User: The target is a DUF1842 domain-containing protein from Chitinophaga: MLKTVHIEAPAHNGLFAVQMDIGVNQPGAPVLHISLSVCPDTRQLTGTGQLLANTRSHSFGITYLKGYCFSMPVTAAVEFPNVLIIMGVPYLAPRFSNAVPQPNMEIFLELDNAWKSGFCTYKYESDCAWYTVARVPAGFMEPRMLASVV

The starting minibinder, 73 residues long, is: NRRRYRRTLREMYDAFMPDDGFFGHHRHHDDDDYARFARFVRDILNDEDASEDVLVDALAAFVEFLRRRFARN

Where do they meet?

Reply: Binder helices 1 and 3 and a loop cover a largely hydrophobic patch: target strand residues F70, V83, I85, M87 and F108, plus loop residues M72 and P73. Target R43 and E110 offer salt bridges. All structures and binding effects here are computed, not measured. Each variant is compared with the parent, the best design so far.

User: What does R67M do?

Reply: Predicted affinity decreases sharply. In helix 3, methionine still packs against target F108 but cannot form arginine's salt bridge with target E110, suggesting that the charge matters.

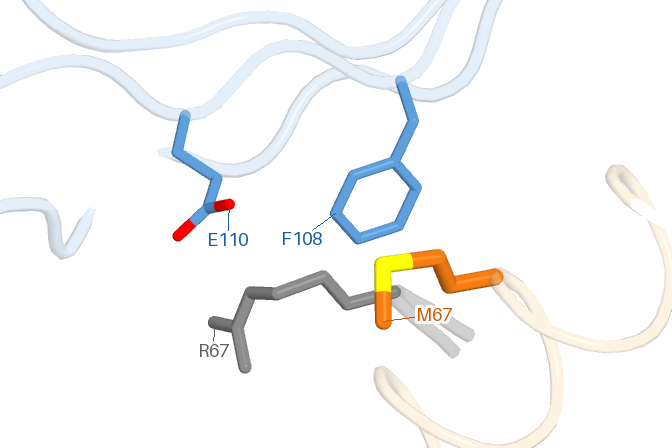
R67M beside target F108 and E110, with the old side chain gray, the new one orange and target residues blue. Each close-up shows one of several predicted models, with close polar atoms joined by dashes; the text follows the consensus of the predictions, so the two can differ.

User: And F16Y+F23Y+R67V?

Reply: It is predicted to bind far worse. In the parent, both phenylalanines touch target I85. Burying hydroxyls there may be costly, and valine cannot form a salt bridge, but there is no reliable pose to check.

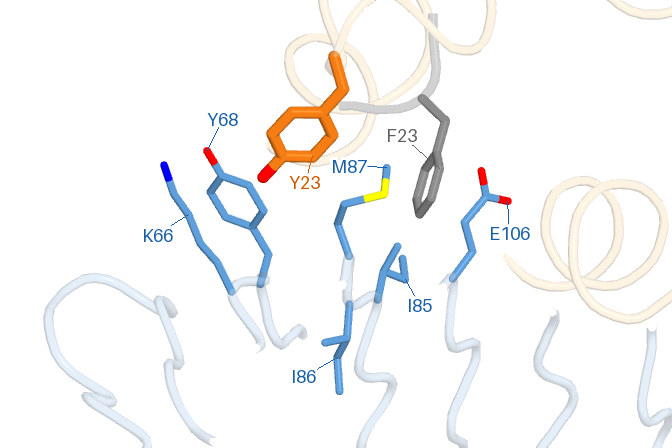
F23Y laid onto the parent's pose, near target Y68, I85 and M87.

User: What about H26N+L66F+F70E?

Reply: The modelled interaction gets weaker. Binder F70 lies against target I85, E106, I107, F108 and T121. Glutamate gives up most of that packing and probably repels target E106. Binder F66 adds contact with target I85, while loop position 26 stays marginal.

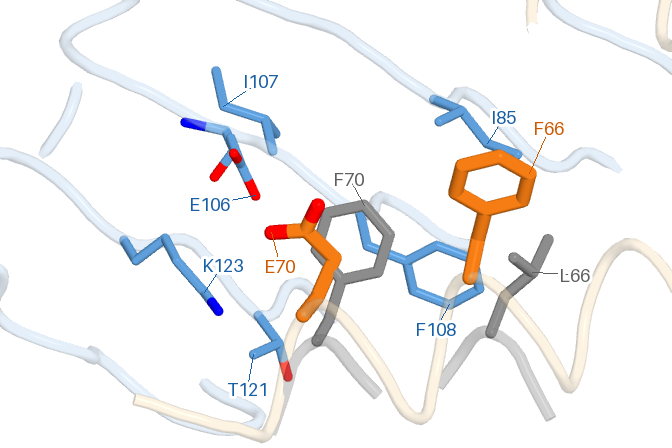
F70E and L66F among target I85, E106, F108 and K123.

User: How does T8L+F22P+H25Y fare?

Reply: It is predicted to bind better and becomes the parent. In helix 1, threonine packs only against target F70, whereas leucine also reaches target R43 and M72. In the binder loop, Y25 gains target M87 and P103, while P22 keeps only target Y68. The added nonpolar contact may outweigh the lost ring, though no mutation is isolated.

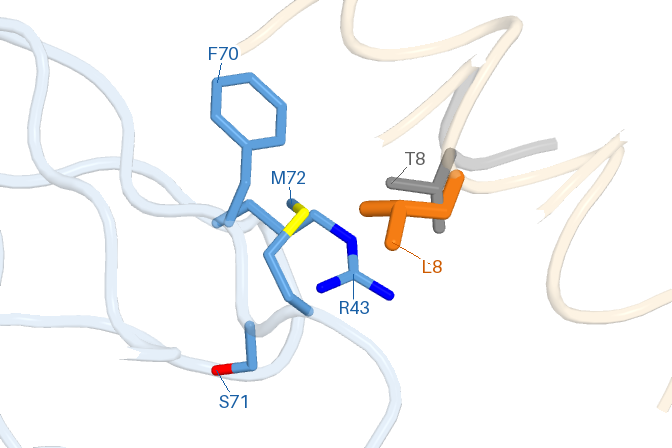
T8L beside target R43, F70 and M72.

User: What comes of N1D+Y25F+R69Q?

Reply: Predicted affinity decreases. Binder F25 still finds packing, against target I85, M87 and E106, and positions 1 and 69 remain peripheral. The contacts offer no clear explanation.

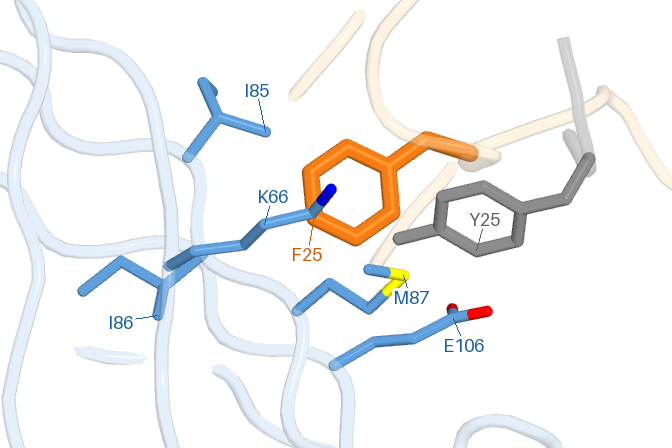
Y25F near target I85, M87 and E106, with the parent laid onto the new pose.

User: And L59E+V63A+R67A?

Reply: This is predicted to weaken binding greatly. The parent's three helix 3 residues cover target P73, M72, V83 and F108 and pair with target E110. The variant cannot be placed with confidence, but it probably sacrifices packing along with that salt bridge.

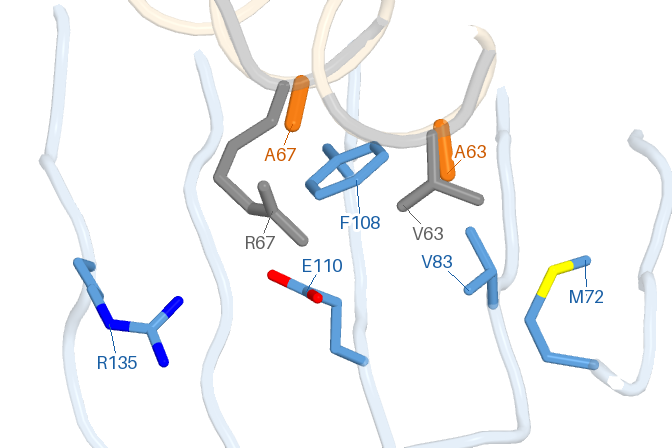
R67A and V63A laid onto the parent's pose, near target M72, V83, F108 and E110.

User: What about P22V+V56Y+F70G?

Reply: It is predicted to bind worse. Binder Y56 gains target M72 and P73, but V22 loses target Y68, and glycine removes the ring covering target I85 and F108. That gap, along with glycine's poor helix propensity, may outweigh the gain.

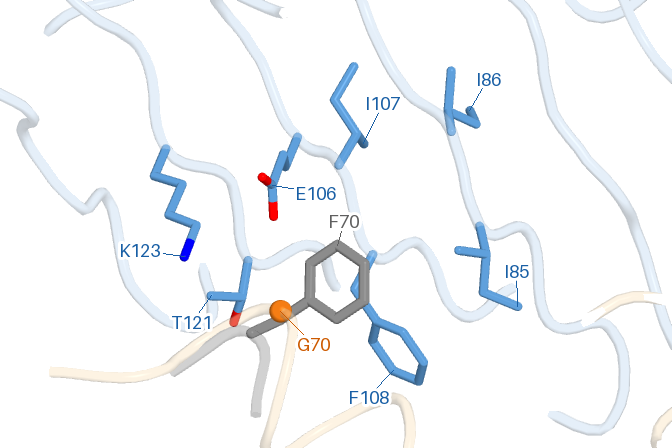
F70G beside target I85, E106, I107 and F108.

User: How does R4H+L8D+P22W compare?

Reply: The modelled interaction gets weaker. Binder D8 forms a salt bridge with target R43 but abandons target F70 and M72, plausibly a poor trade. Binder W22 adds target K66 and G67, and H4 makes no lasting contact.

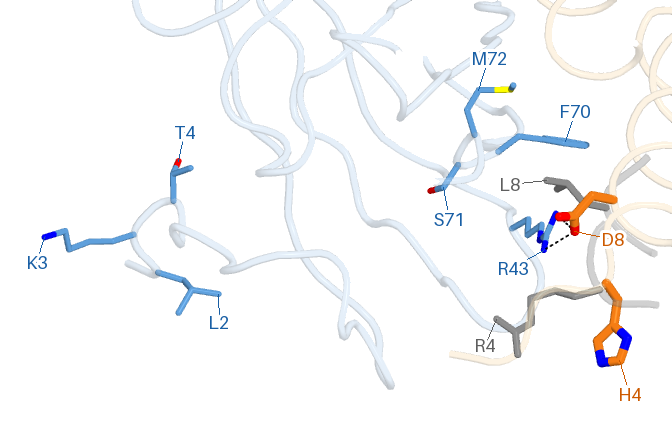
L8D and R4H near target R43, F70 and M72.

User: And F23Y+L59W+L66E?

Reply: Predicted affinity decreases steeply. Binder Y23 leaves target M87 for Q44 and G67, W59 moves from target P73 to F70, S71 and M72, and binder E66 loses target I85. A charge on the hydrophobic strands and crowding by tryptophan could both contribute.

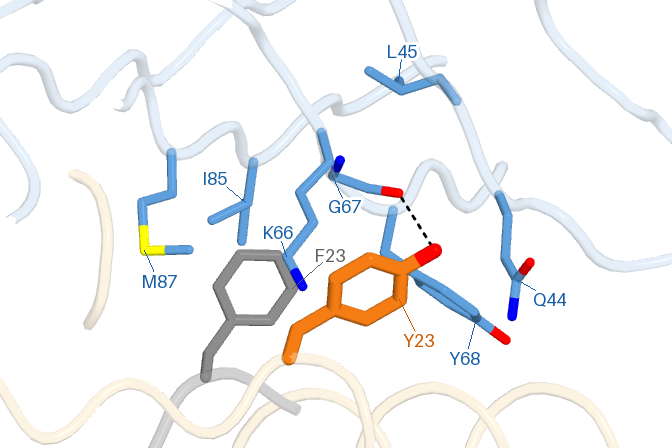
F23Y among target Q44, G67, Y68 and M87.

User: What does N1W do alone?

Reply: It is predicted to weaken binding. The binder's previously free first residue now rests against target H6. The contacts don't explain the loss, but they show that an added contact need not help.

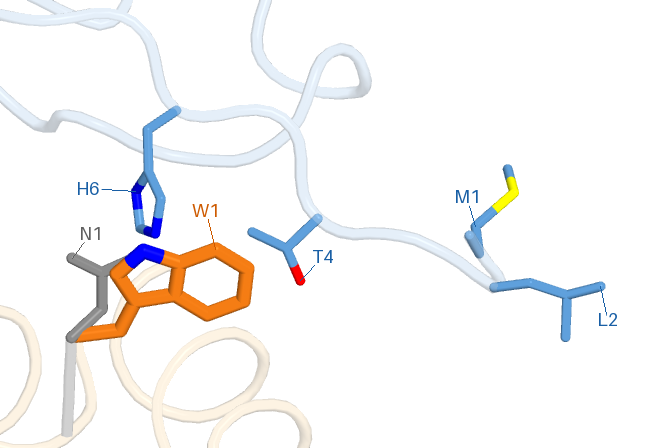
N1W near target L2, T4 and H6.

User: What about Y5I+M12K+Y25M?

Reply: It is predicted to bind much worse. Binder I5 keeps target P73, but M25 loses tyrosine's packing. Binder K12 gives up target M72 and hydrogen-bonds to target Y68, which may not repay the cost of a charge beside target F70.

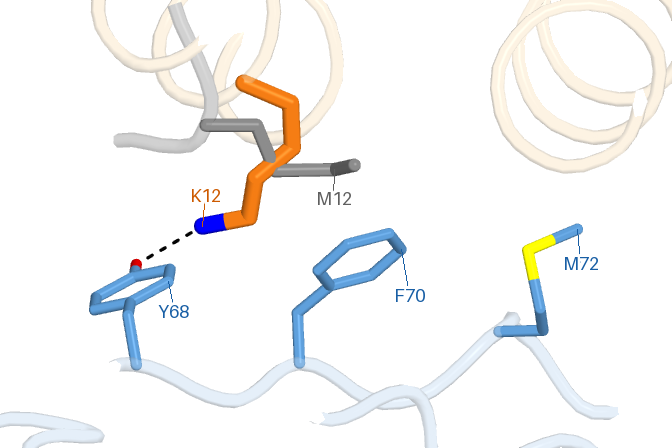
M12K beside target Y68, F70 and M72.

User: And N1M+V56Q+L66W?

Reply: Predicted affinity decreases. Binder positions 1 and 56 make little or no contact before or after. Binder W66 keeps target F108 but loses target I85, perhaps because its large ring fits less well than leucine.

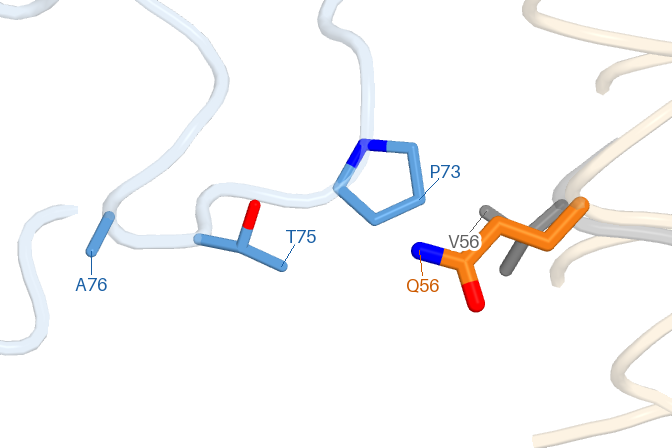
V56Q near target P73, T75 and A76.

User: How does L66F+R67P+F70L fare?

Reply: The modelled interaction gets far weaker. Binder positions 66 and 70 both lose target I85, and the salt bridge to target E110 disappears. Proline may also distort helix 3, consistent with binder R72 losing its backbone hydrogen bond to target K123.

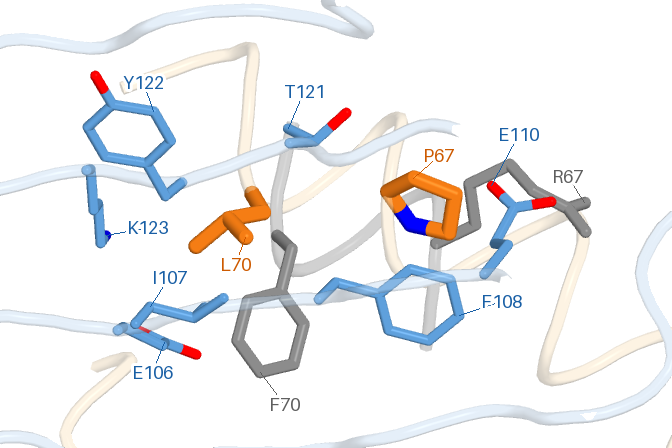
F70L and R67P near target F108, E110 and K123.

User: What does R4Y do?

Reply: It is predicted to strengthen binding and is carried forward. Arginine has no stable contact here, and tyrosine only grazes target R43 and S71, so packing explains little. Removing a positive charge near target R43 may help.

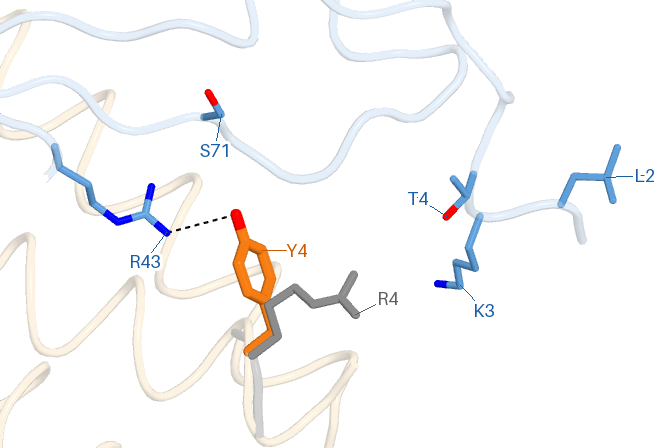
R4Y near target K3, R43 and S71.

User: And E11A+A60L+L66M?

Reply: Predicted affinity increases, making this the parent. Binder A11 replaces a salt bridge to target R43 with packing, so that bridge appears dispensable here. Binder L60 reaches target A76, which alanine does not, and M66 retains target I85 and F108. Wider nonpolar coverage is a plausible reason, though the mutations' effects cannot be separated.

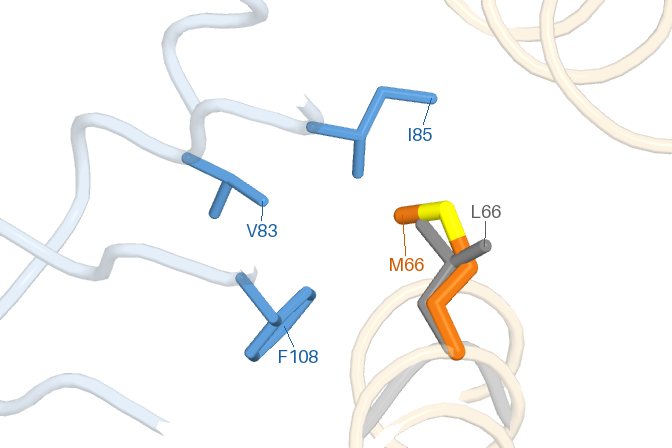
L66M beside target V83, I85 and F108.

User: What about V56N?

Reply: It is predicted to bind far worse. Valine in helix 3 only brushes target P73 and A76. With asparagine the pose shifts: the new side chain meets target H6, while binder M12 and A15 lose target M72 and F70, respectively. Valine may help seat the helix, though its light contacts hardly explain so large an effect.

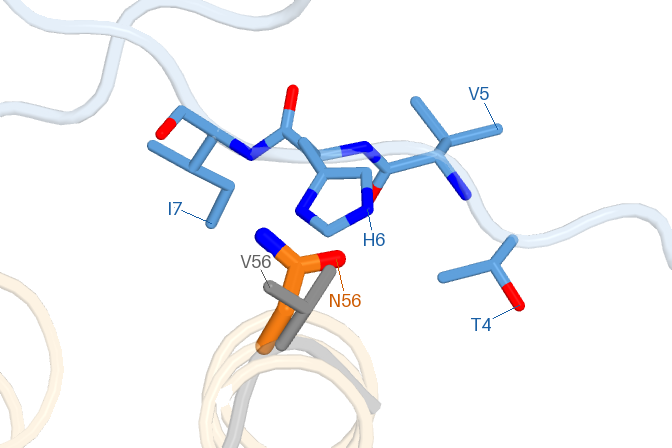
V56N near target H6 and I7, with the parent laid onto the new pose.

User: And Y25W+L59E+F70I?

Reply: Predicted affinity decreases greatly. Binder W25 loses the hydrogen bond that Y25 makes to target E106 in this parent, and I70 loses target I85. Binder E59 leaves target P73 for a salt bridge with target R43. The pose shifts and helix 1 sheds contacts with target F70, M72 and P73, which the new interactions apparently cannot replace.

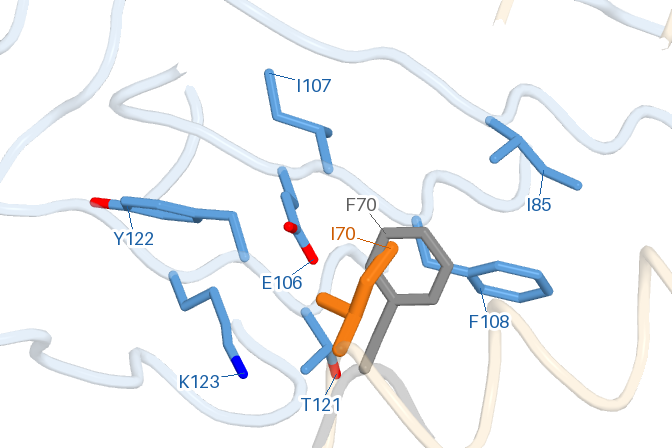
F70I among target I85, E106, F108 and Y122.

User: Which design comes out best?

Reply: The one carrying R4Y+T8L+E11A+F22P+H25Y+A60L+L66M. It is predicted to bind far better than the start, with a confidently modelled interface: NRRYYRRLLRAMYDAFMPDDGPFGYHRHHDDDDYARFARFVRDILNDEDASEDVLVDALLAFVEFMRRRFARN

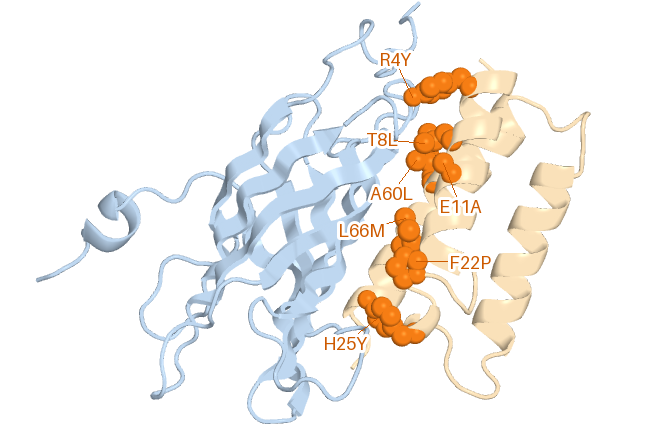
The final complex, with the target pale blue, the binder pale orange and side chains that differ from the start as orange spheres.

User: So what does this target want from a binder?

Reply: The predictions favor broad hydrophobic coverage with a few specific polar contacts. On helix 1, that means nonpolar L8, M12 and A15 around target F70, Y5 against target P73, and tyrosine over arginine at position 4. Binder F16 and F23 cover target I85, while Y25 offers a hydrogen bond to target E106.

On helix 3, they favor aliphatic L59, L60 and V63 over target P73, A76, M72 and V83, with methionine or leucine at 66 and phenylalanine at 70 against target I85 and F108. Single mutations support keeping binder R67, the partner of target E110, and binder V56.

They disfavor charges at binder positions 8, 12, 59, 66 and 70, tyrosine at 23, and glycine or proline in helix 3. Those warnings come from combined mutations, so each is less certain on its own.